# Nanobody substitutions against the Gar1 protein

The target is Gar1, the H/ACA RNA-protein complex protein from Sulfolobaceae, possibly shown here as a single domain.

Target sequence: MTRSRLIELGTYEKKTLKNKYLIKANKNDYVHLNPIGKIIIDEQGKRVAKVIDVIGNINEPYILAYPLTEDEPKTKLYLEITNRESKKRRNRR

Starting nanobody: QVQLQESGGGLVQAGGSLRLSCAASGSVTNILSRTWYRQAPGKQREWVATMFSSGSTNYASSVEGRFTLSRDNAKNTVYLQMNSLKPEDTAVYYCNLIKNLELYWGQGTQVTVSS

Here is the predicted structure of the unmutated complex.
């Protein structure tokens, strides 16, 4: 809750006919992080979209996302990887 | 690793002023941005204002002209000067910091503006 890791995604490209954001994504390993349902933030830490799907080819991937803001994103975008649980020390017996 | 601590919140009459502080401790190199958000009871978190590492600032339209960001780099602290406060500004104010592809949040400070 007090820290999350960011993966650089890419930049906003356009809004689709069904009012979703299409984001041109960098080629990288974020697919292995199971991005569907995760939050996209901008350089201000603003939650701007939620991932619906990863589409396109391996060399030109795109992220389809549900908008969380009225204004289209203007900065580089990042996938937020939340720490669901910080490591807790558990003494159980 | 970075810890953020907000301070300066409190109770103030409408039309009054408060200055919030967000102090960062730990490793504070390669900062991209430092941002204030607020959340009123029963509402979603609202972006308030951002200062980028360059010193460039952006403000939400609801606070522009009334709130001002500043910083003290020697103390690794960002300030939010809040003037002409309205009851609608009542919220818990959080700061965040983005550096090295990590997003850090503070614990929040309560601001209450009475009529």
């Amino acid at each position: 809750m007090t820290r999350s890791r960011l993966i650089e995604l890419g930049t906003y490209e356009k809004k689709t006919l069904k009012n979703k954001y299409l984001i041109k994504a960098n080629k990288n390993d974020y697919v292995h992080l199971n991005p569907i349902g995760k939050i996209i933030i901008d350089e201000q830490g603003k939650r701007v979209a939620k991932v619906i799907d990863v589409i396109g080819n391996i060399n030109e991937p795109y992220i389809l996302a549900y908008p969380l803001t009225e204004d289209e994103p203007k900065t580089k975008l990042y996938l937020e990887i939340t720490n669901r649980e910080s490591k807790k020390r558990r003494n159980r017996r | 690793q970075v810890q953020l601590q907000e301070s300066g919140g409190g109770l103030v009459q409408a039309g009054g002023s408060l200055r919030l502080s967000c102090a960062a401790s730990g490793s504070v190199t390669n900062i991209l941005s430092r941002t204030w958000y607020r959340q009123a009871p029963g509402k979603q978190r609202e972006w308030v204002a951002t200062m980028f590492s360059s010193g460039s600032t952006n403000y939400a339209s609801s606070v522009e002209g009334r709130f001002t960001l500043s910083r003290d780099n020697a103390k690794n602290t960002v300030y939010l000067q809040m003037n002409s406060l309205k009851p609608e500004d009542t919220a818990v104010y959080y700061c965040n910091l983005i550096k090295n592809l990590e997003l850090y949040w503070g614990q929040g400070t309560q601001v209450t503006v009475s009529s």

Both chains are numbered sequentially. Every structure and every binding outcome below is computed, not measured, and could be wrong.

## T35S and S56R

As long as T35S and S56R are included, the binder is predicted to outbind the starting design. Position 35 lies in CDR1, where the T35 side chain hydrogen-bonds to the backbone of the target's Q44. S35 keeps that bond, since serine retains the hydroxyl and sheds only a methyl group. Position 56, in CDR2, has no steady target contact as serine or as arginine. The contacts therefore leave the gain unexplained, and it cannot be divided between the two. Both substitutions are carried forward into the current lead.

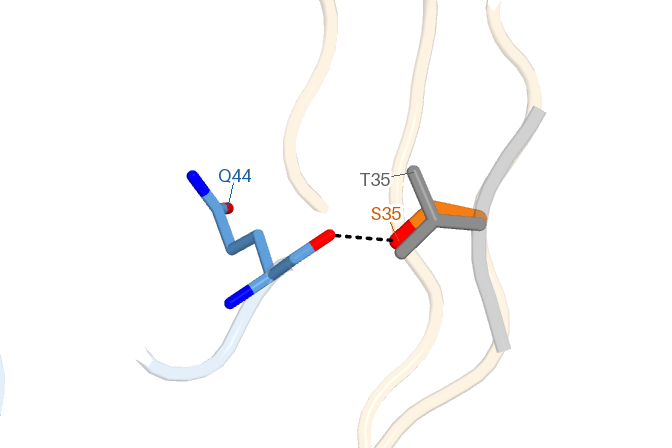
Close-up of T35S near Q44 of the target, with the old side chain in gray, the new one in orange and the target residue in blue. Here and below, any dashes link polar atoms that lie close in one sampled model; the discussion ignores those that don't recur across predictions.

## K99R

The binder is changed by K99R in CDR3, and what follows for binding is a predicted enhancement over the current lead. Neither K99 nor R99 makes a steady contact with the target. The substitution is conservative, swapping one long, positively charged side chain for another, and nothing in the contacts accounts for the improvement. R99 joins S35 and R56 in the current lead.

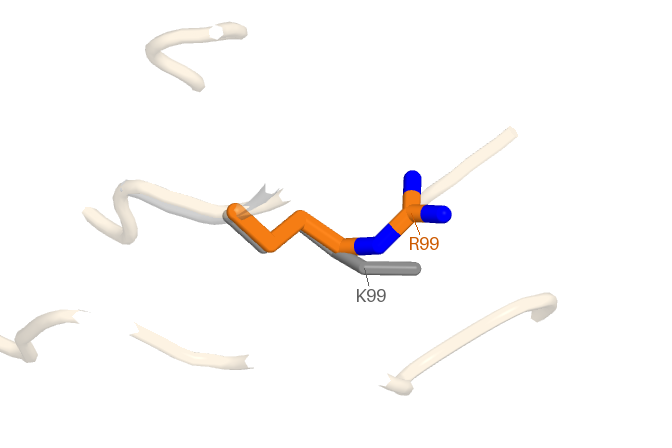
Close-up of K99R, with no target residue close enough to be drawn.

## L32S and L101H

This variant carries L32S in CDR1 and L101H in CDR3, and the computed verdict is strongly destabilizing for binding. In the current lead, L32 packs against the target's E43 and Y78. L101 packs on L6 and Y78, and its backbone pairs with that of L6 through a hydrogen bond. The model settles on no reliable placement for the variant, so its new contacts cannot be read. Both substitutions replace a hydrophobic side chain with a polar one, which probably suits this greasy patch poorly, but their shares of the loss are unknown. The current lead stands.

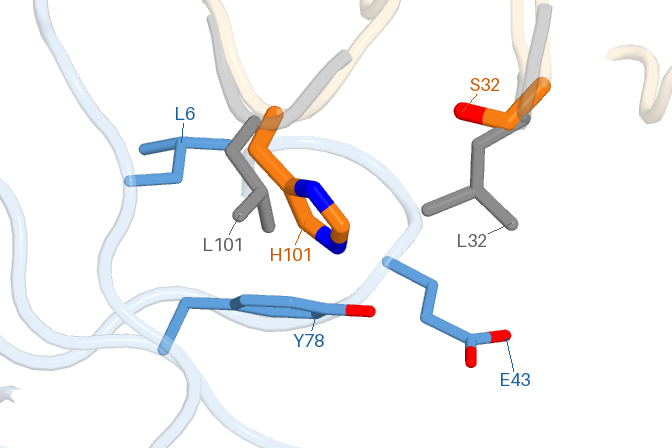
Close-up of L101H and L32S, with L6, E43 and Y78 of the target drawn.

## I98A and E102L

The prediction for I98A with E102L, both in CDR3, is markedly affinity-reducing. I98 packs on L6 and E43 of the target in the current lead, while E102 only grazes R3, S4 and L6. The modelled variant has no dependable pose, leaving its replacement contacts unknown. Alanine offers much less surface than isoleucine, and leucine removes a negative charge close to R3. Either change could plausibly hurt, and the pair does not show which one does. Neither is kept.

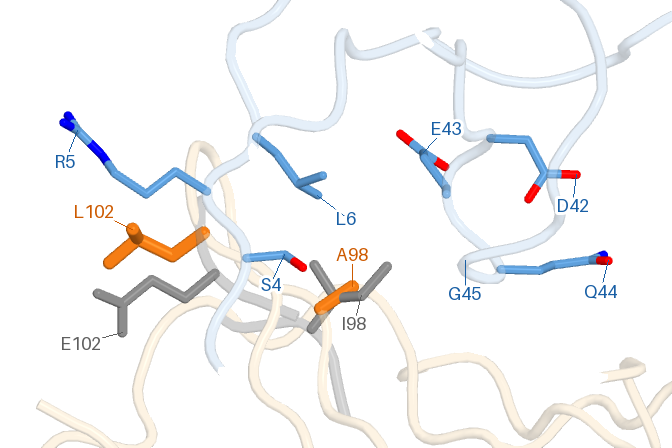
Close-up of I98A and E102L, with target residues S4, R5, L6, D42, E43, Q44 and G45 drawn.

## L101D and Y104F

The binder is altered by L101D and Y104F in CDR3, and its predicted grip on the target is thereby greatly loosened. Before the change, L101 packs on the target's L6 and Y78 and shares a backbone hydrogen bond with L6, while Y104 packs on R3. No trustworthy arrangement emerges for the variant. Aspartate puts a charge where a hydrophobic side chain had been packing, a likely source of trouble. Y104F, which removes only a hydroxyl, cannot be judged separately here. The current lead is unchanged.

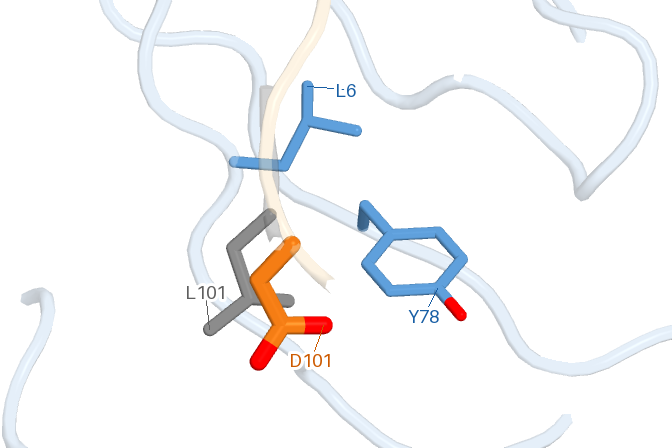
Close-up of L101D, with L6 and Y78 of the target drawn.

## N96R and E102P

N96R together with E102P, again in CDR3, is predicted to be a large loss for binding. N96 sits at the edge of the interface, only brushing the target's Q44 and G45, and E102 has similarly slight contact with R3, S4 and L6. The variant's pose is too uncertain to reveal what R96 and P102 do. Arginine is bulkier than asparagine and charged, while proline restricts the backbone and lacks glutamate's charge. Which of these matters remains open, and both substitutions are dropped.

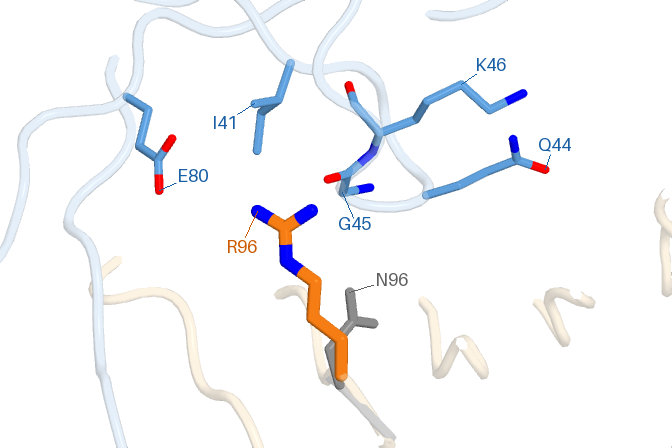
Close-up of N96R laid onto the earlier design's pose, with target residues I41, Q44, G45, K46 and E80 drawn.

## L32A

As long as L32A is included, the binder is expected to underperform the current lead by a wide margin. This variant tests position 32 of CDR1 alone. L32 packs on the target's E43 and Y78, whereas A32 makes no steady contact with the target. Alanine is still nonpolar but much smaller, so the likely reason is lost packing surface. L32 therefore stays in the current lead.

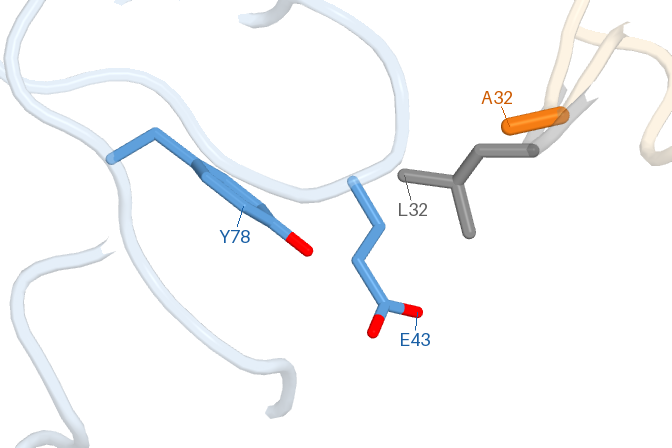
Close-up of L32A, with E43 and Y78 of the target drawn.

## F52N

The binder is changed by F52N in CDR2, and what follows is a severe predicted impairment of binding. F52 packs on E43 and Q44 in the target loop. N52 has no steady contact there, and the hydrogen bond between the binder's nearby N58 and the target's Q44 disappears as well. The small, polar asparagine probably cannot replace the broad aromatic surface of phenylalanine. F52 is retained.

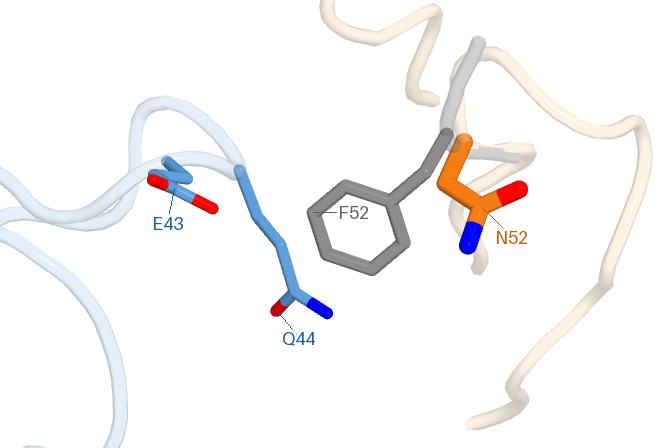
Close-up of F52N, with E43 and Q44 of the target drawn.

## L103I

For this variant, with L103I in CDR3, the computed verdict is destabilizing for binding, though less drastically than for F52N. L103 shares a backbone hydrogen bond with the target's S4 and packs on L6. I103 keeps both interactions and also packs on S4. The listed contacts thus give no reason for the decline. Isoleucine matches leucine in size and hydrophobicity but branches closer to the backbone, so a subtle difference in shape is possible. The current lead keeps L103.

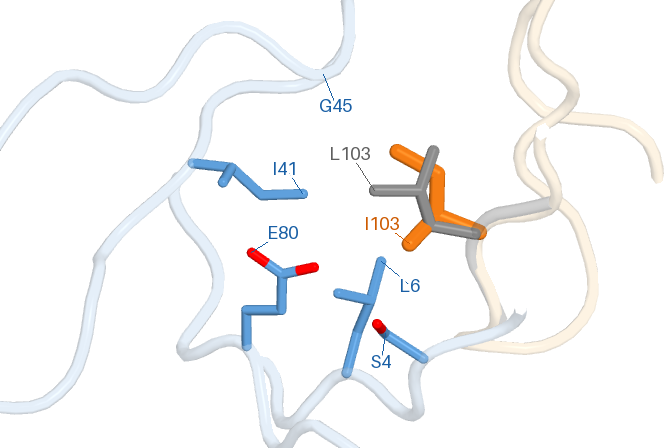
Close-up of L103I, with target residues S4, L6, I41, G45 and E80 drawn.

## S33D and T50G

The annotation for S33D and T50G, in CDR1 and CDR2 respectively, is strongly affinity-reducing, as a prediction. The S33 side chain hydrogen-bonds to the backbone of the target's E43, and T50 packs on Q44. The variant yields no reliable pose. Aspartate brings a negative charge near the acidic E43, and glycine removes the side chain that had been packing. Each is a plausible liability, but the outcome belongs to the pair. The current lead retains S33 and T50.

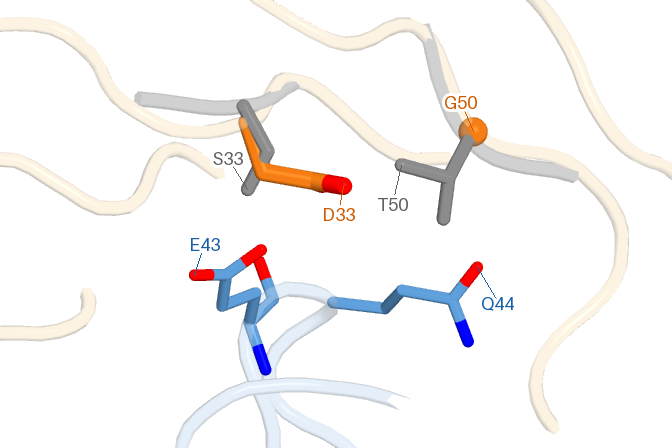
Close-up of S33D and T50G laid onto the earlier design's pose, with E43 and Q44 of the target drawn.

## L32K and F52L

The binder is altered by L32K in CDR1 and F52L in CDR2, and its modelled grip on the target is thereby much loosened. L32 packs on E43 and Y78 of the target, and F52 packs on E43 and Q44. What K32 and L52 would touch is unclear, because the predicted pose is not dependable. Lysine could in principle attract E43, yet any such benefit does not rescue this variant. Leucine keeps position 52 hydrophobic but loses the aromatic ring. The two effects cannot be separated, and the current lead remains.

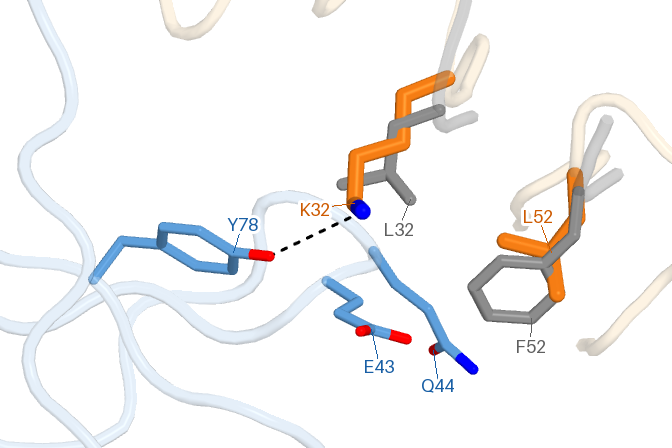
Close-up of L32K and F52L, with E43, Q44 and Y78 of the target drawn.

## I98Y

I98Y, a single substitution in CDR3, is predicted to be a large loss for binding. I98 packs on the target's L6 and E43 in the current lead. With tyrosine there, the model finds no firm placement, so the new contacts are unknown. Tyrosine is larger than isoleucine and carries a polar hydroxyl; the likeliest difficulty is fitting that bulk into the space I98 occupies. I98 is kept.

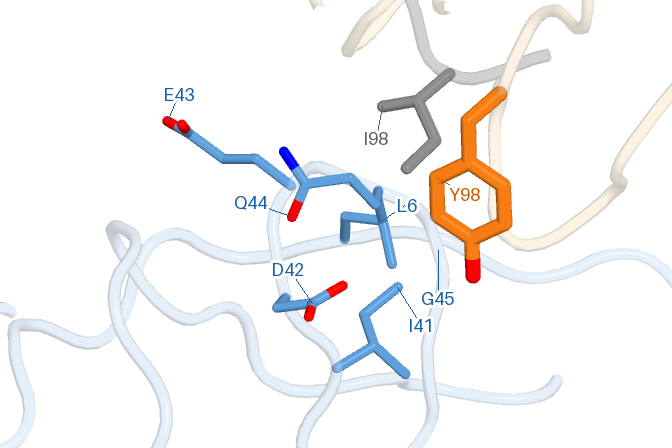
Close-up of I98Y, with target residues L6, I41, D42, E43, Q44 and G45 drawn.

## L32N and L101I

As long as L32N and L101I are included, the binder is predicted to fall far behind the current lead. L32, in CDR1, packs on the target's E43 and Y78. L101, in CDR3, packs on L6 and Y78 and pairs with L6 through the backbone. The variant's pose is unreliable, so the fate of these contacts is not visible. Asparagine gives up hydrophobic character at position 32, a probable cost, while L101I preserves it at 101. This pair alone does not separate their effects, and neither is adopted.

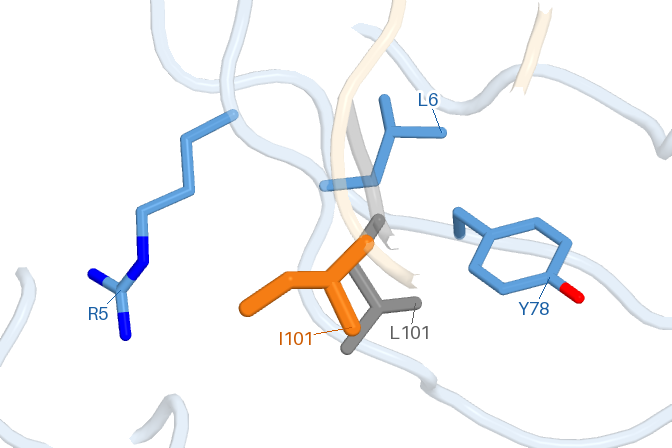
Close-up of L101I, with R5, L6 and Y78 of the target drawn.

## L32Y

The binder is changed by L32Y in CDR1, and what follows for binding is a severe predicted impairment. L32 packs on E43 and Y78 of the target, but no confident position can be assigned to Y32. Tyrosine offers ample surface, so small size cannot be the problem here as it may be for alanine. Its greater bulk, or its hydroxyl, probably fits poorly. L32 remains in the current lead.

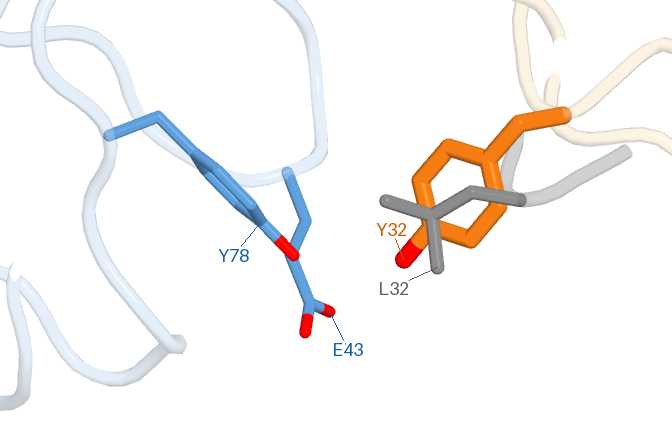
Close-up of L32Y, with E43 and Y78 of the target drawn.

## L101I

This variant makes L101I in CDR3 on its own, and the computed verdict is strongly destabilizing for binding. I101 keeps the backbone hydrogen bond with the target's L6 but loses the side-chain packing that L101 has on L6 and Y78. Since the two residues are equally hydrophobic, the different branching of isoleucine is the likely cause. L101I is thus enough for a large predicted loss without L32N. L101 stays.

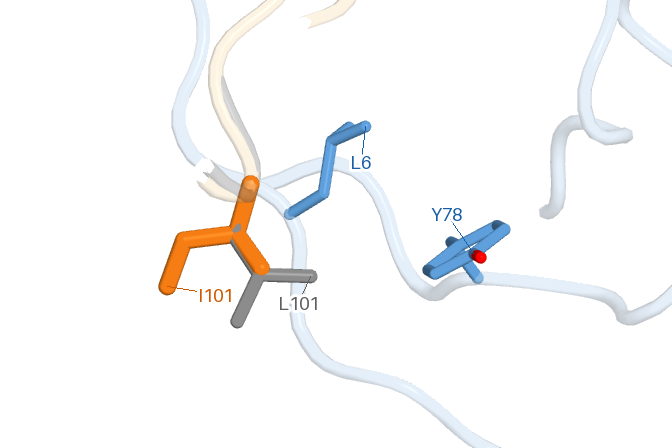
Close-up of L101I, with L6 and Y78 of the target drawn.

## N96Q and Y104V

The annotation for N96Q with Y104V, both in CDR3, is affinity-enhancing, as a prediction. Q96 touches the target's Q44 and G45 as lightly as N96 did. Y104 packs on R3, whereas V104 packs on both M1 and R3. Elsewhere, the backbone of the binder's V2 gains a hydrogen bond to R3, although R99 now lies near the like-charged R3. The added contacts may outweigh that repulsion, but the gain belongs to the pair. Both substitutions enter the current lead.

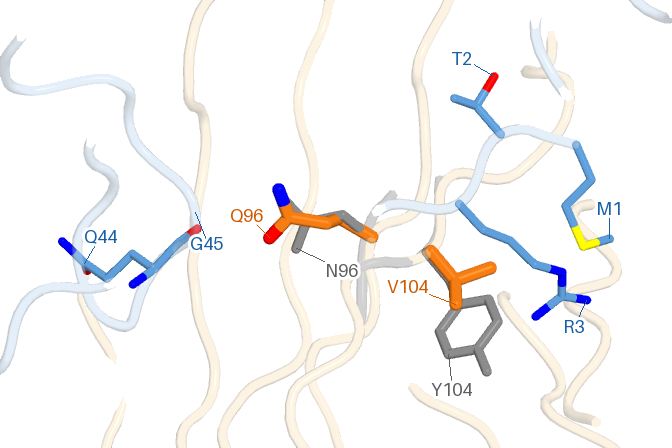
Close-up of Y104V and N96Q, with target residues M1, T2, R3, Q44 and G45 drawn.

## L32S and E102D

The binder is altered by L32S in CDR1 and E102D in CDR3, and its predicted grip on the target is thereby greatly loosened. In the current lead, L32 packs on E43 and Y78 of the target, and E102 forms a salt bridge with R3. The variant has no dependable pose. Aspartate keeps the negative charge on a shorter side chain, so the salt bridge may suffer, while serine gives up hydrophobic surface. The contributions remain unresolved, and the current lead is left intact.

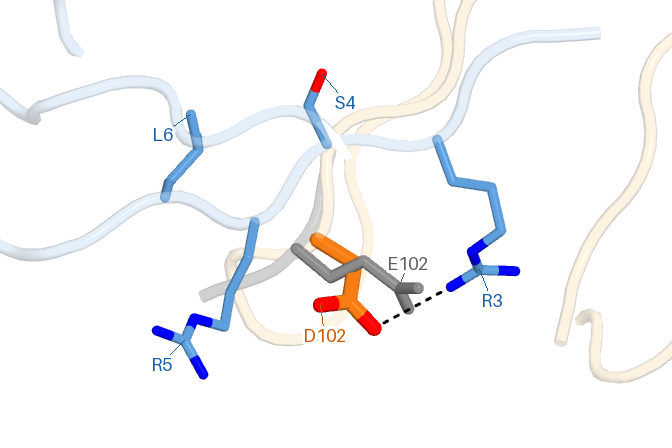
Close-up of E102D, with target residues R3, S4, R5 and L6 drawn.

## The best design

The best design overall carries T35S, S56R, N96Q, K99R and Y104V, and is predicted to bind far better than the starting nanobody.

Final sequence: QVQLQESGGGLVQAGGSLRLSCAASGSVTNILSRSWYRQAPGKQREWVATMFSSGRTNYASSVEGRFTLSRDNAKNTVYLQMNSLKPEDTAVYYCQLIRNLELVWGQGTQVTVSS

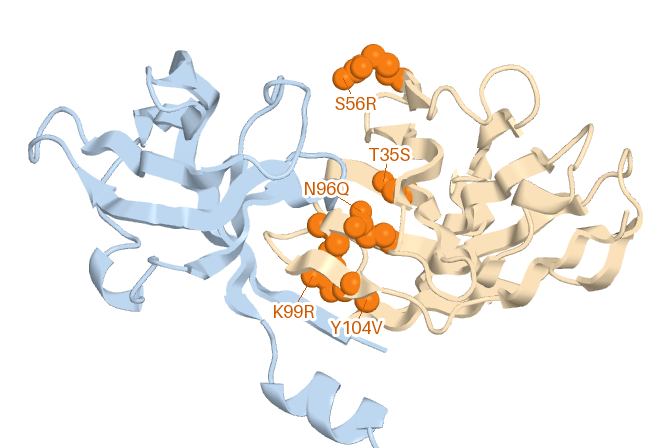
The whole final complex, with the target in pale blue, the binder in pale orange and the side chains that differ from the start as orange spheres.

## What this target wants from a binder

The predictions favor a hydrophobic core facing L6, E43 and Y78 of the target. Leucine is the best choice tried at positions 32 and 101. Alanine and tyrosine each fail alone at 32, as isoleucine does at 101, so both size and shape appear to matter. Position 98 favors isoleucine over tyrosine, and position 103 favors leucine over isoleucine. Position 52 wants phenylalanine rather than asparagine; leucine there was tried only alongside L32K.

Around this core, the predictions favor small hydroxyl side chains at 33 and 35, which bond to the target's backbone at E43 and Q44. Serine at 35 arrived with S56R, so its own benefit is unproven. Near R3, glutamate at 102 offers a fitting opposite charge, though its replacements were tested only in pairs. Valine at 104 looks promising, with its credit shared with N96Q.

The clearest things to avoid are shrinking or enlarging L32, reshaping L101, and giving up the aromatic ring at 52 for a small polar group. Polar or charged replacements in the core also fared badly, though often in combination. Gains at positions without steady contacts, such as K99R, are best treated as predictions without a known mechanism.